# Fitting an antibody to a cold-shock domain

This site on a cold-shock domain (CSD) protein poses a mixed chemical problem. Exposed aromatic rings lie close to acidic and basic side chains, so an antibody must cover greasy surface while finding partners for polar groups that would otherwise be content in water.

The target, a CSD domain-containing protein: MASGTVKWFNAEKGFGFIEQDGGGPDVFVHYSEIKGAGYRELHEGEHVTFDIGQGPKGPQAQNITRG

The starting antibody Fv: VH: EVQLVESGGGLVQPGGSLRLSCAASGFTFSDFFMNWVRQAPGKGLEWVGEILSKSYGSTTHYAESVKGRFTISRDDSKNSLYLQMNSLKTEDTAVYYCARLNPGKPKDDNDDDPKNPWGQGTTVTVSS VL: DIVMTQTPLSLSVTPGQPASISCKSSQSLETDYGDQLLNWVLQKPGQSPQRLIYEASNRDSGVPDRFSGSGSGTDFTLKISRVEAEDVGVYYCMQYEKGRTFGQGTKLEIK

Backbone model:
Amino acid sequence: MASGTVKWFNAEKGFGFIEQDGGGPDVFVHYSEIKGAGYRELHEGEHVTFDIGQGPKGPQAQNITRG
Amino acid sequence: EVQLVESGGGLVQPGGSLRLSCAASGFTFSDFFMNWVRQAPGKGLEWVGEILSKSYGSTTHYAESVKGRFTISRDDSKNSLYLQMNSLKTEDTAVYYCARLNPGKPKDDNDDDPKNPWGQGTTVTVSS
Amino acid sequence: DIVMTQTPLSLSVTPGQPASISCKSSQSLETDYGDQLLNWVLQKPGQSPQRLIYEASNRDSGVPDRFSGSGSGTDFTLKISRVEAEDVGVYYCMQYEKGRTFGQGTKLEIK
């Protein structure tokens, strides 16, 4: 379980990056990993919790929960 | 159930104006980007533009063919999407659809729910 | 603007035979992370369009497994392994890298 702050998210394309709490590399987020109802999007500065997994081109956030 | 219902189509002369409406139900409208797509008689689909969700400031983007003439707006308190069409041309004759055009399907979505609903369309005819 | 080119524009297929539709974009639709910003949409006769395939290769709920999407970058293909009568309609690819652009459509008919 990791946490961080959304650095940016392009809701039209469905992806973005999270800046991890406590340092480390930014983590890619894909819209399909965002939990909850509605249009799955994140906003710059939003705090999230997530698992770090492997994506096609490197580390990717999984099971992303807002708050 | 998710529904989108367009209205306000009709016959208008070149240079005229027309306002289309799309009534949304069955989902939290303010959370979603909304799109207008049109289809000229016997032709393919053409994206007209989008309006982003409330949390993105309801920012609008338009296809070049309509930029400066069409304005997309939304009223989240009425679950409604609008298309104001000004300076209409004969090439604007089409069926106009409102649609949610999500990028894809989140992994935890219900498989039975429509994820990219389209309305039935409303017809705009621009002719002298 | 991104130009989307579909070929063929029309197909006439005997039931049970395969069909293949090509979609080519003027720019790569691949993100830095390998996602393809391309969907396939089907408009059946007298109906509103509905999404069939998202992100080049993923079937939406309820789409039969005889439909498959493939491709990356600028070249994409939709295949139907065995065409059935219910598959008639117009198939569109749609990019969403920059705004949205549909291909011209491919009309599928039964011979």
């Amino acid at each position: 379980m990791a946490s961080g702050t959304v650095k940016w998210f392009n809701a039209e394309k469905g992806f973005g990056f999270i800046e991890q709490d406590g340092g480390g590399p930014d983590v890619f987020v894909h819209y399909s990993e965002i939990k909850g109802a509605g249009y799955r999007e994140l906003h710059e500065g939003e705090h999230v919790t997530f698992d770090i997994g492997q994506g096609p081109k490197g580390p990717q956030a999984q099971n992303i929960t807002r708050g | 159930e998710v529904q989108l219902v367009e209205s306000g189509g009709g016959l208008v002369q070149p240079g005229g104006s027309l306002r289309l409406s799309c009534a949304a139900s069955g989902f939290t409208f303010s959370d979603f980007f909304m799109n207008w797509v049109r289809q000229a008689p016997g032709k393919g689909l053409e994206w007209v533009g989008e309006i982003l969700s409330k949390s993105y400031g309801s920012t609008t983007h338009y296809a070049e063919s309509v930029k400066g003439r069409f304005t997309i707006s939304r009223d989240d308190s009425k679950n409604s999407l609008y298309l104001q069409m000004n300076s209409l041309k004969t090439e604007d004759t089409a069926v106009y659809y409102c649609a949610r055009l999500n990028p894809g399907k989140p992994k935890d979505d219900n498989d039975d729910d429509p994820k990219n609903p389209w309305g039935q369309g409303t017809t705009v005819t621009v002719s002298s | 603007d991104i130009v989307m080119t579909q070929t063929p524009l029309s197909l006439s297929v005997t039931p049970g035979q395969p069909a293949s539709i090509s979609c080519k974009s003027s720019q790569s639709l691949e993100t830095d992370y390998g996602d393809q910003l391309l969907n396939w949409v089907l408009q059946k006769p007298g109906q509103s369009p509905q999404r069939l395939i998202y992100e080049a290769s993923n079937r939406d709920s309820g789409v039969p497994d005889r439909f498959s999407g493939s491709g990356s970058g600028t070249d994409f293909t939709l295949k139907i392994s065995r065409v059935e009568a219910e598959d008639v309609g117009v198939y569109y690819c749609m990019q969403y890298e920059k705004g949205r652009t549909f291909g011209q459509g491919t009309k599928l008919e039964i011979k």

All structures here are computed, and every binding effect is a prediction rather than a measurement. Numbering is sequential along each chain. Antibody residues are marked VH or VL, and all others belong to the target. Each variant is compared with the parent, the best design up to that point.

## 1. VL Asp32 and Tyr33

The first variant has serine in place of VL Asp32 and arginine in place of VL Tyr33. The aspartate only grazes target Lys57, while the tyrosine rests against Phe17, Phe28 and Lys57.

When you put these swaps into the binder, predicted affinity falls, so the parent stays. No reliable bound arrangement emerges. Losing a ring beside two phenylalanines is a plausible cause, though neither swap is tested alone.

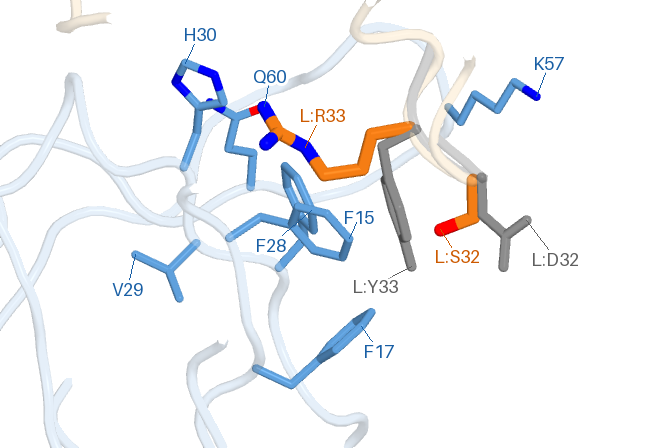
Serine at VL 32 and arginine at VL 33 are overlaid on the parent's pose near Phe17, Phe28 and Lys57, with old side chains gray, new ones orange and target residues blue. Only one of the repeated predictions is pictured each time, with dashes for its possible hydrogen bonds; some don't hold up in repeat predictions, and the text doesn't count them.

## 2. VH Asn102

Next comes glutamate in place of VH Asn102, which lies against target Tyr39.

Predicted binding after the swap: about the same, and the parent is kept. Glutamate also meets Tyr39, suggesting that this contact tolerates either side chain. Elsewhere, VH Tyr56 loses its hydrogen bond to the Phe9 backbone.

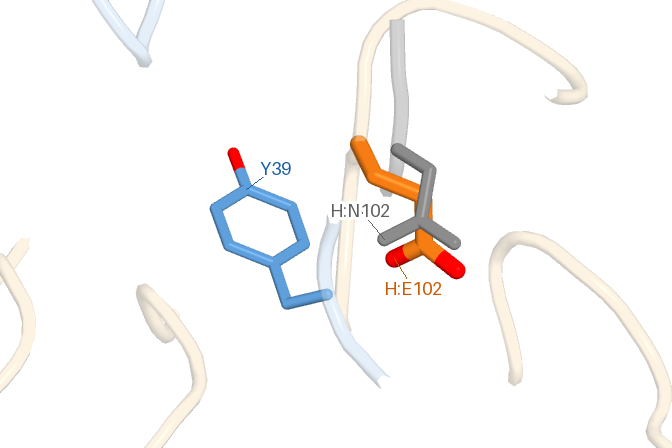
Glutamate in place of VH Asn102 is shown beside target Tyr39.

## 3. VH Lys105 and VL Thr31

This variant puts phenylalanine in place of VH Lys105 and tryptophan in place of VL Thr31. The lysine's backbone hydrogen-bonds to target Tyr31, and the threonine touches Phe15.

If these swaps go ahead, the parent is expected to remain the better binder, so both are dropped. The variant cannot be placed confidently on the target. One or both rings may be too bulky.

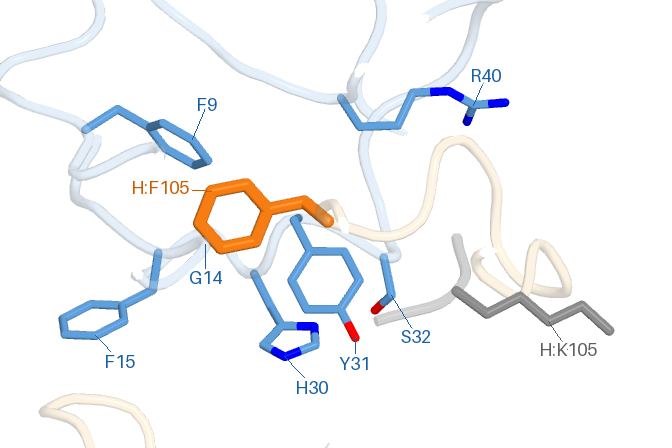
Phenylalanine in place of VH Lys105 is overlaid on the parent's pose near target His30, Tyr31 and Ser32.

## 4. VL Asp35

Now consider tyrosine in place of VL Asp35, which makes only glancing contact with target Phe28 and His30.

The way I read the prediction, this swap is a gain for binding, and the variant becomes the parent. Tyrosine settles against Phe28, His30 and Pro56 and hydrogen-bonds to Gln60. Its ring probably covers surface that a short, charged aspartate cannot, while its hydroxyl suits the polar rim.

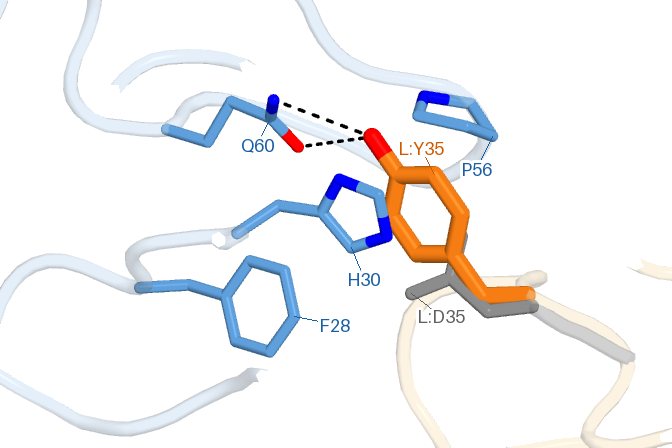
Tyrosine in place of VL Asp35 appears with target Phe28, His30, Pro56 and Gln60.

## 5. VH Pro103

Here the swap is tryptophan in place of VH Pro103, which sits against target Tyr31.

Put simply, the binder is predicted to stick less tightly, and proline stays. Tryptophan reaches Phe9, the stretch from Ala11 to Gly14, Tyr31 and Glu41, and hydrogen-bonds to the Ala11 backbone. However, other binder residues lose their packing against Tyr39, Glu41 and Phe15. The large indole may win its contacts by displacing its neighbors.

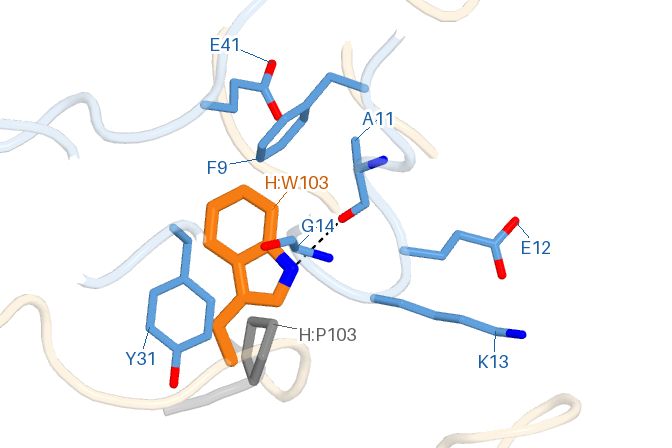
Tryptophan in place of VH Pro103 appears among target Phe9, Ala11, Tyr31 and Glu41.

## 6. VL Tyr96

This variant has lysine in place of VL Tyr96, which leans on target Lys13.

When you make this swap, computed affinity drops, so the parent stands. The new lysine hardly reaches Lys13, and hydrogen bonds from VH His61 to Glu12 and from VL Glu55 to Tyr31 disappear. A likely explanation is that a useful packing surface has become a positive charge near another.

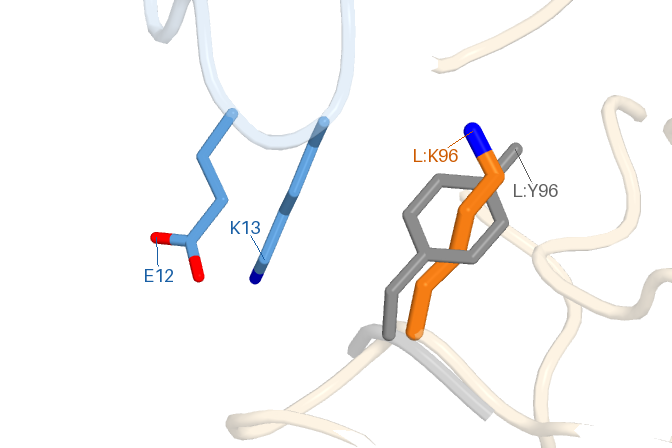
Lysine in place of VL Tyr96 is shown with target Glu12 and Lys13.

## 7. VH Lys107 and VL Glu55

Asparagine in place of VH Lys107 comes with tryptophan in place of VL Glu55. The lysine forms a salt bridge with target Glu33 and a backbone-to-backbone hydrogen bond with Ser32. The glutamate hydrogen-bonds to His30 and Tyr31.

Predicted binding after both swaps: sharply reduced, and neither is kept. There is no trustworthy pose to inspect. Removing well-matched polar groups from both chains could explain the loss, but their shares are unknown.

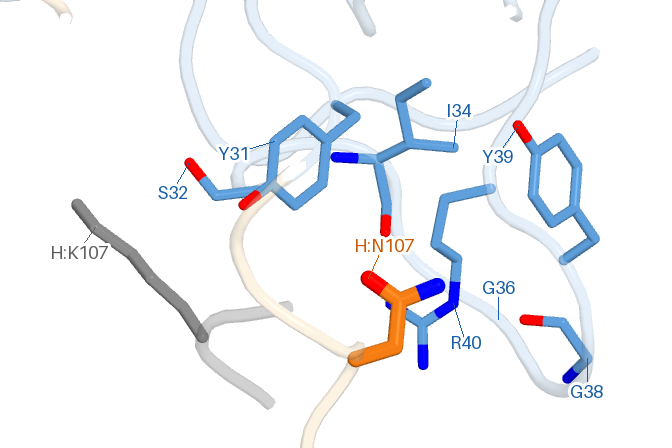
Asparagine in place of VH Lys107 is overlaid on the parent's pose near target Tyr31, Ser32 and Arg40.

## 8. VH Phe33 and Tyr56

Take leucine in place of VH Phe33, together with arginine in place of VH Tyr56. The phenylalanine contacts target Ala11, Glu12 and Tyr39. The tyrosine touches Ala11, Glu41 and His43 and hydrogen-bonds to the Leu42 backbone.

If this pair goes ahead, the parent is predicted to be outperformed, so both swaps are carried forward. Leucine still meets Glu12 and Tyr39. Arginine forms a salt bridge with Glu41 and hydrogen-bonds to the backbones of Phe9 and Leu42. Its positive, hydrogen-donating tip looks well suited to this acidic spot, although leucine may contribute too.

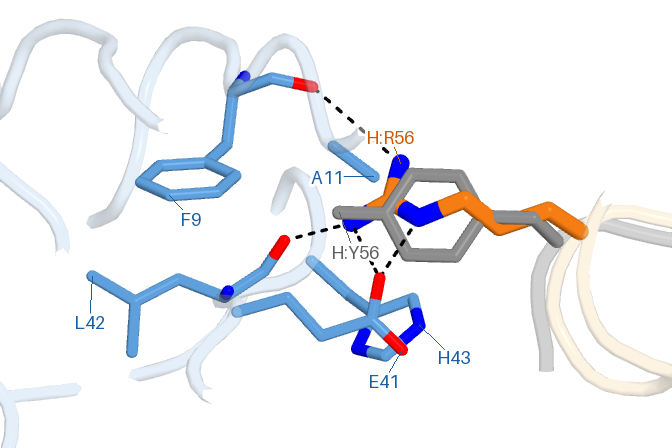
Arginine in place of VH Tyr56 appears with target Phe9, Glu41 and Leu42.

## 9. VH Ser55 and Pro106

This variant carries tyrosine in place of both VH Ser55 and VH Pro106. The serine hydrogen-bonds to target His43, and the proline rests on Arg40.

As I see it, the pair is a non-event for predicted binding, and the parent stays. VH Tyr55 touches His43 without the hydrogen bond, while VH Tyr106 meets Tyr31 and Arg40. Contacts lost elsewhere, with Gly38, Tyr39 and Ala11, may offset the added packing.

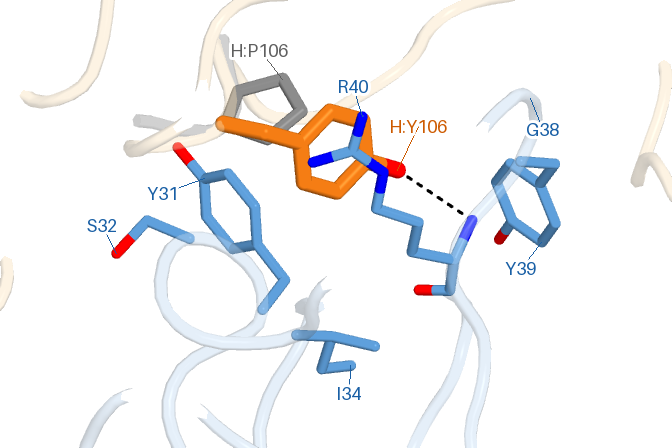
Tyrosine in place of VH Pro106 is shown near target Tyr31, Ser32 and Arg40.

## 10. VH Leu33 and Pro103

Next are proline in place of VH Leu33 and tyrosine in place of VH Pro103. The leucine contacts target Glu12 and Tyr39, and the outgoing proline contacts Tyr31 and Tyr39.

Put simply, this variant is expected to stick more tightly, and it becomes the parent. VH Pro33 retains the Tyr39 contact. VH Tyr103 spreads across Glu12, Lys13, Gly14, Tyr31 and Tyr39 and hydrogen-bonds to the Arg40 backbone. Tyrosine may fill a space that tryptophan crowds, but the surrounding binder has also changed, so it cannot take sole credit.

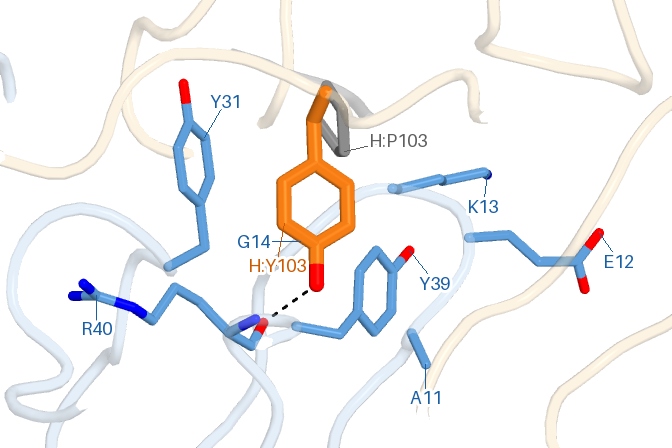
Tyrosine in place of VH Pro103 appears among target Glu12, Lys13, Tyr31, Tyr39 and Arg40.

## 11. VH Pro114

The swap here is aspartate in place of VH Pro114, which has no lasting contact with the target.

When you put it into the binder, predicted affinity rises, and the swap is kept. Aspartate forms a salt bridge with Arg40, so charge pairing probably helps. VH Tyr103 also reaches Ala11, and VH His61 gains a hydrogen bond to Glu12, suggesting a wider adjustment of the interface.

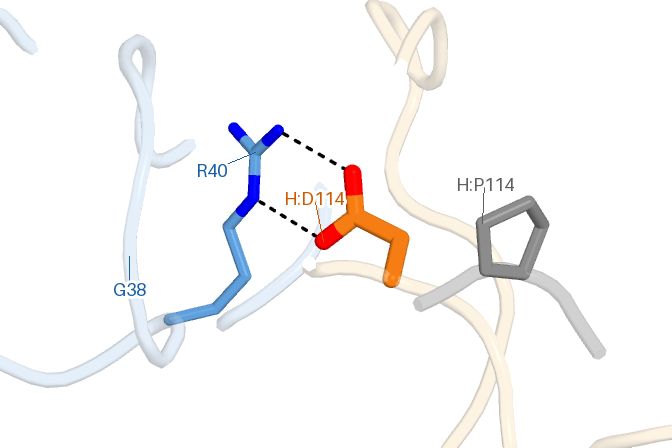
Aspartate in place of VH Pro114 is shown near target Gly38 and Arg40, with the previous binder overlaid on the new pose.

## 12. VH Leu52

This variant puts glutamate in place of VH Leu52, which lies against target Glu12.

Computed binding after the swap: essentially unchanged, and leucine stays. The new carboxylate sits close to the like charge of Glu12. The contacts do not explain why this carries no clear cost.

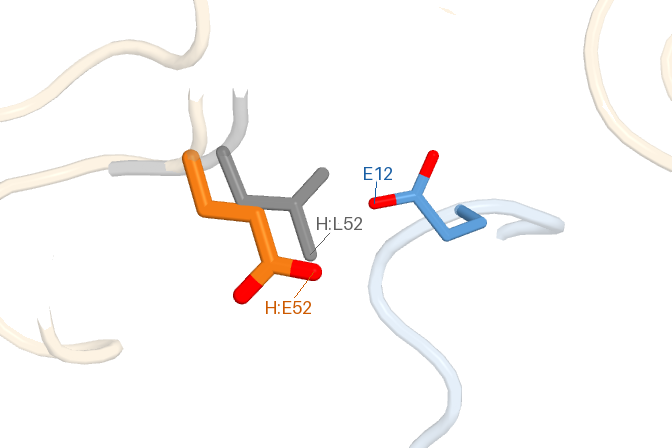
Glutamate in place of VH Leu52 appears beside target Glu12.

## 13. VH Gly104 and Asp108

Leucine in place of VH Gly104 accompanies glutamate in place of VH Asp108. The glycine's backbone hydrogen-bonds to target Tyr31. The aspartate touches Lys35, hydrogen-bonds to the Gly36 backbone and forms a salt bridge with Arg40.

If these swaps go ahead, the parent is predicted to be the better binder by far, so it is retained. Leucine touches Tyr31 without the hydrogen bond, and glutamate finds no stable partner. This loop may depend on glycine's flexibility, aspartate's shorter reach, or both.

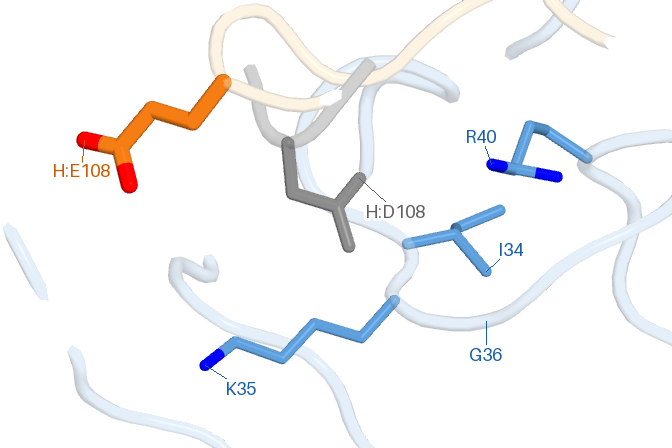
Glutamate in place of VH Asp108 is shown with target Lys35, Gly36 and Arg40.

## 14. VL Glu55

Now try histidine in place of VL Glu55, which hydrogen-bonds to target His30 and Tyr31 and rests against the latter.

To my eye, the prediction is a loss for binding, and glutamate stays. Histidine touches both residues but hydrogen-bonds only to Tyr31. A carboxylate is probably the better partner for His30, which also fits the result with tryptophan in variant 7.

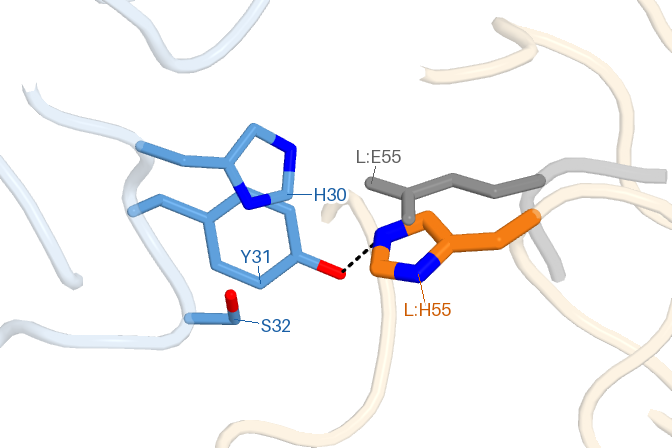
Histidine in place of VL Glu55 appears with target His30, Tyr31 and Ser32.

## 15. VH Pro33 and VL Tyr35

This variant has aspartate in place of VH Pro33 and phenylalanine in place of VL Tyr35. The proline contacts target Tyr39. The tyrosine covers Phe28, His30 and Pro56 and hydrogen-bonds to Gln60.

Put simply, the binder is predicted to stick far less tightly, and both swaps are discarded. Aspartate only brushes Ala11, Glu12 and Tyr39. Phenylalanine meets Phe15, Phe28 and His30 but gives up Pro56 and Gln60. An acid near Glu12, the missing hydroxyl, or both could be responsible.

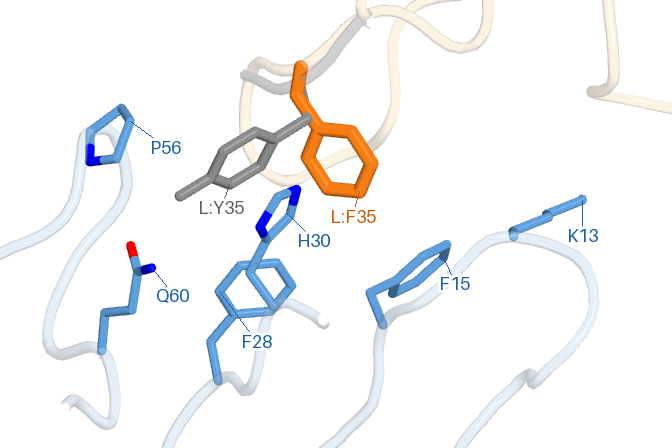
Phenylalanine in place of VL Tyr35 is shown with target Phe15, Phe28, His30 and Gln60.

## 16. VL Gly34

Consider methionine in place of VL Gly34, which just skims target Pro56 and Lys57.

The way I see it, this swap leaves predicted binding about where it is, and the parent stays. Methionine and the neighboring VL Tyr33 now lie against both residues, but VL Glu30 loses its salt bridge with Lys57. These effects may cancel.

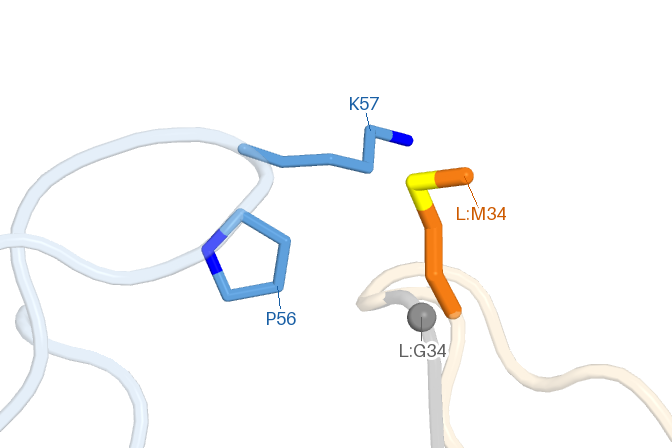
Methionine in place of VL Gly34 appears beside target Pro56 and Lys57.

## What this target wants from a binder

The best design is variant 11, predicted to bind far better than the start. It carries VL Tyr35 along with VH Pro33, VH Arg56, VH Tyr103 and VH Asp114.

Its sequence: VH: EVQLVESGGGLVQPGGSLRLSCAASGFTFSDFPMNWVRQAPGKGLEWVGEILSKSRGSTTHYAESVKGRFTISRDDSKNSLYLQMNSLKTEDTAVYYCARLNYGKPKDDNDDDDKNPWGQGTTVTVSS VL: DIVMTQTPLSLSVTPGQPASISCKSSQSLETDYGYQLLNWVLQKPGQSPQRLIYEASNRDSGVPDRFSGSGSGTDFTLKISRVEAEDVGVYYCMQYEKGRTFGQGTKLEIK

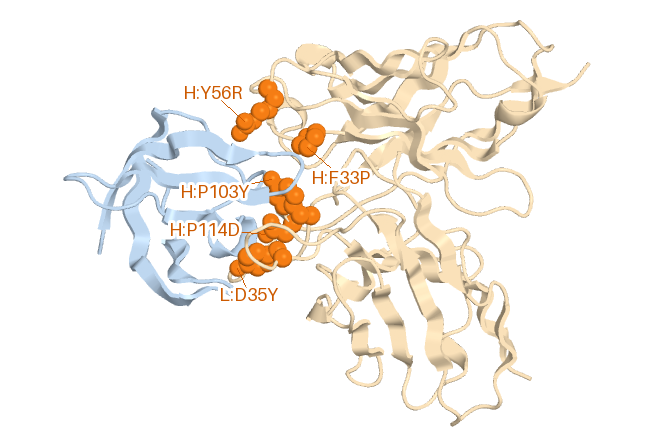
The final complex shows the target in pale blue and the binder in pale orange, with side chains that differ from the start as orange spheres.

On the target's aromatic face, the predictions favor rings: VL Tyr33 against Phe17 and Phe28, and VL Tyr35 over Phe28 and His30, with a hydroxyl for Gln60. They also favor keeping VL Tyr96 against Lys13 and VL Glu55 as a hydrogen-bond partner for His30 and Tyr31.

Around the charged residues, they favor opposite charges with suitable reach: aspartates at VH 108 and VH 114 for Arg40, lysine at VH 107 for Glu33, and arginine at VH 56 for Glu41. Between the target's loops, the preferred combination is tyrosine at VH 103, glycine at VH 104 and a compact, nonpolar proline at VH 33. Among the gains, only VL Tyr35 and VH Asp114 are supported by single swaps.

The predictions argue against tryptophan at VH 103, positive charges replacing VL Tyr33 or VL Tyr96, and enlarging VH Gly104 and VH Asp108 together. They tend to favor added contact where the surrounding packing, hydrogen bonds and salt bridges largely survive.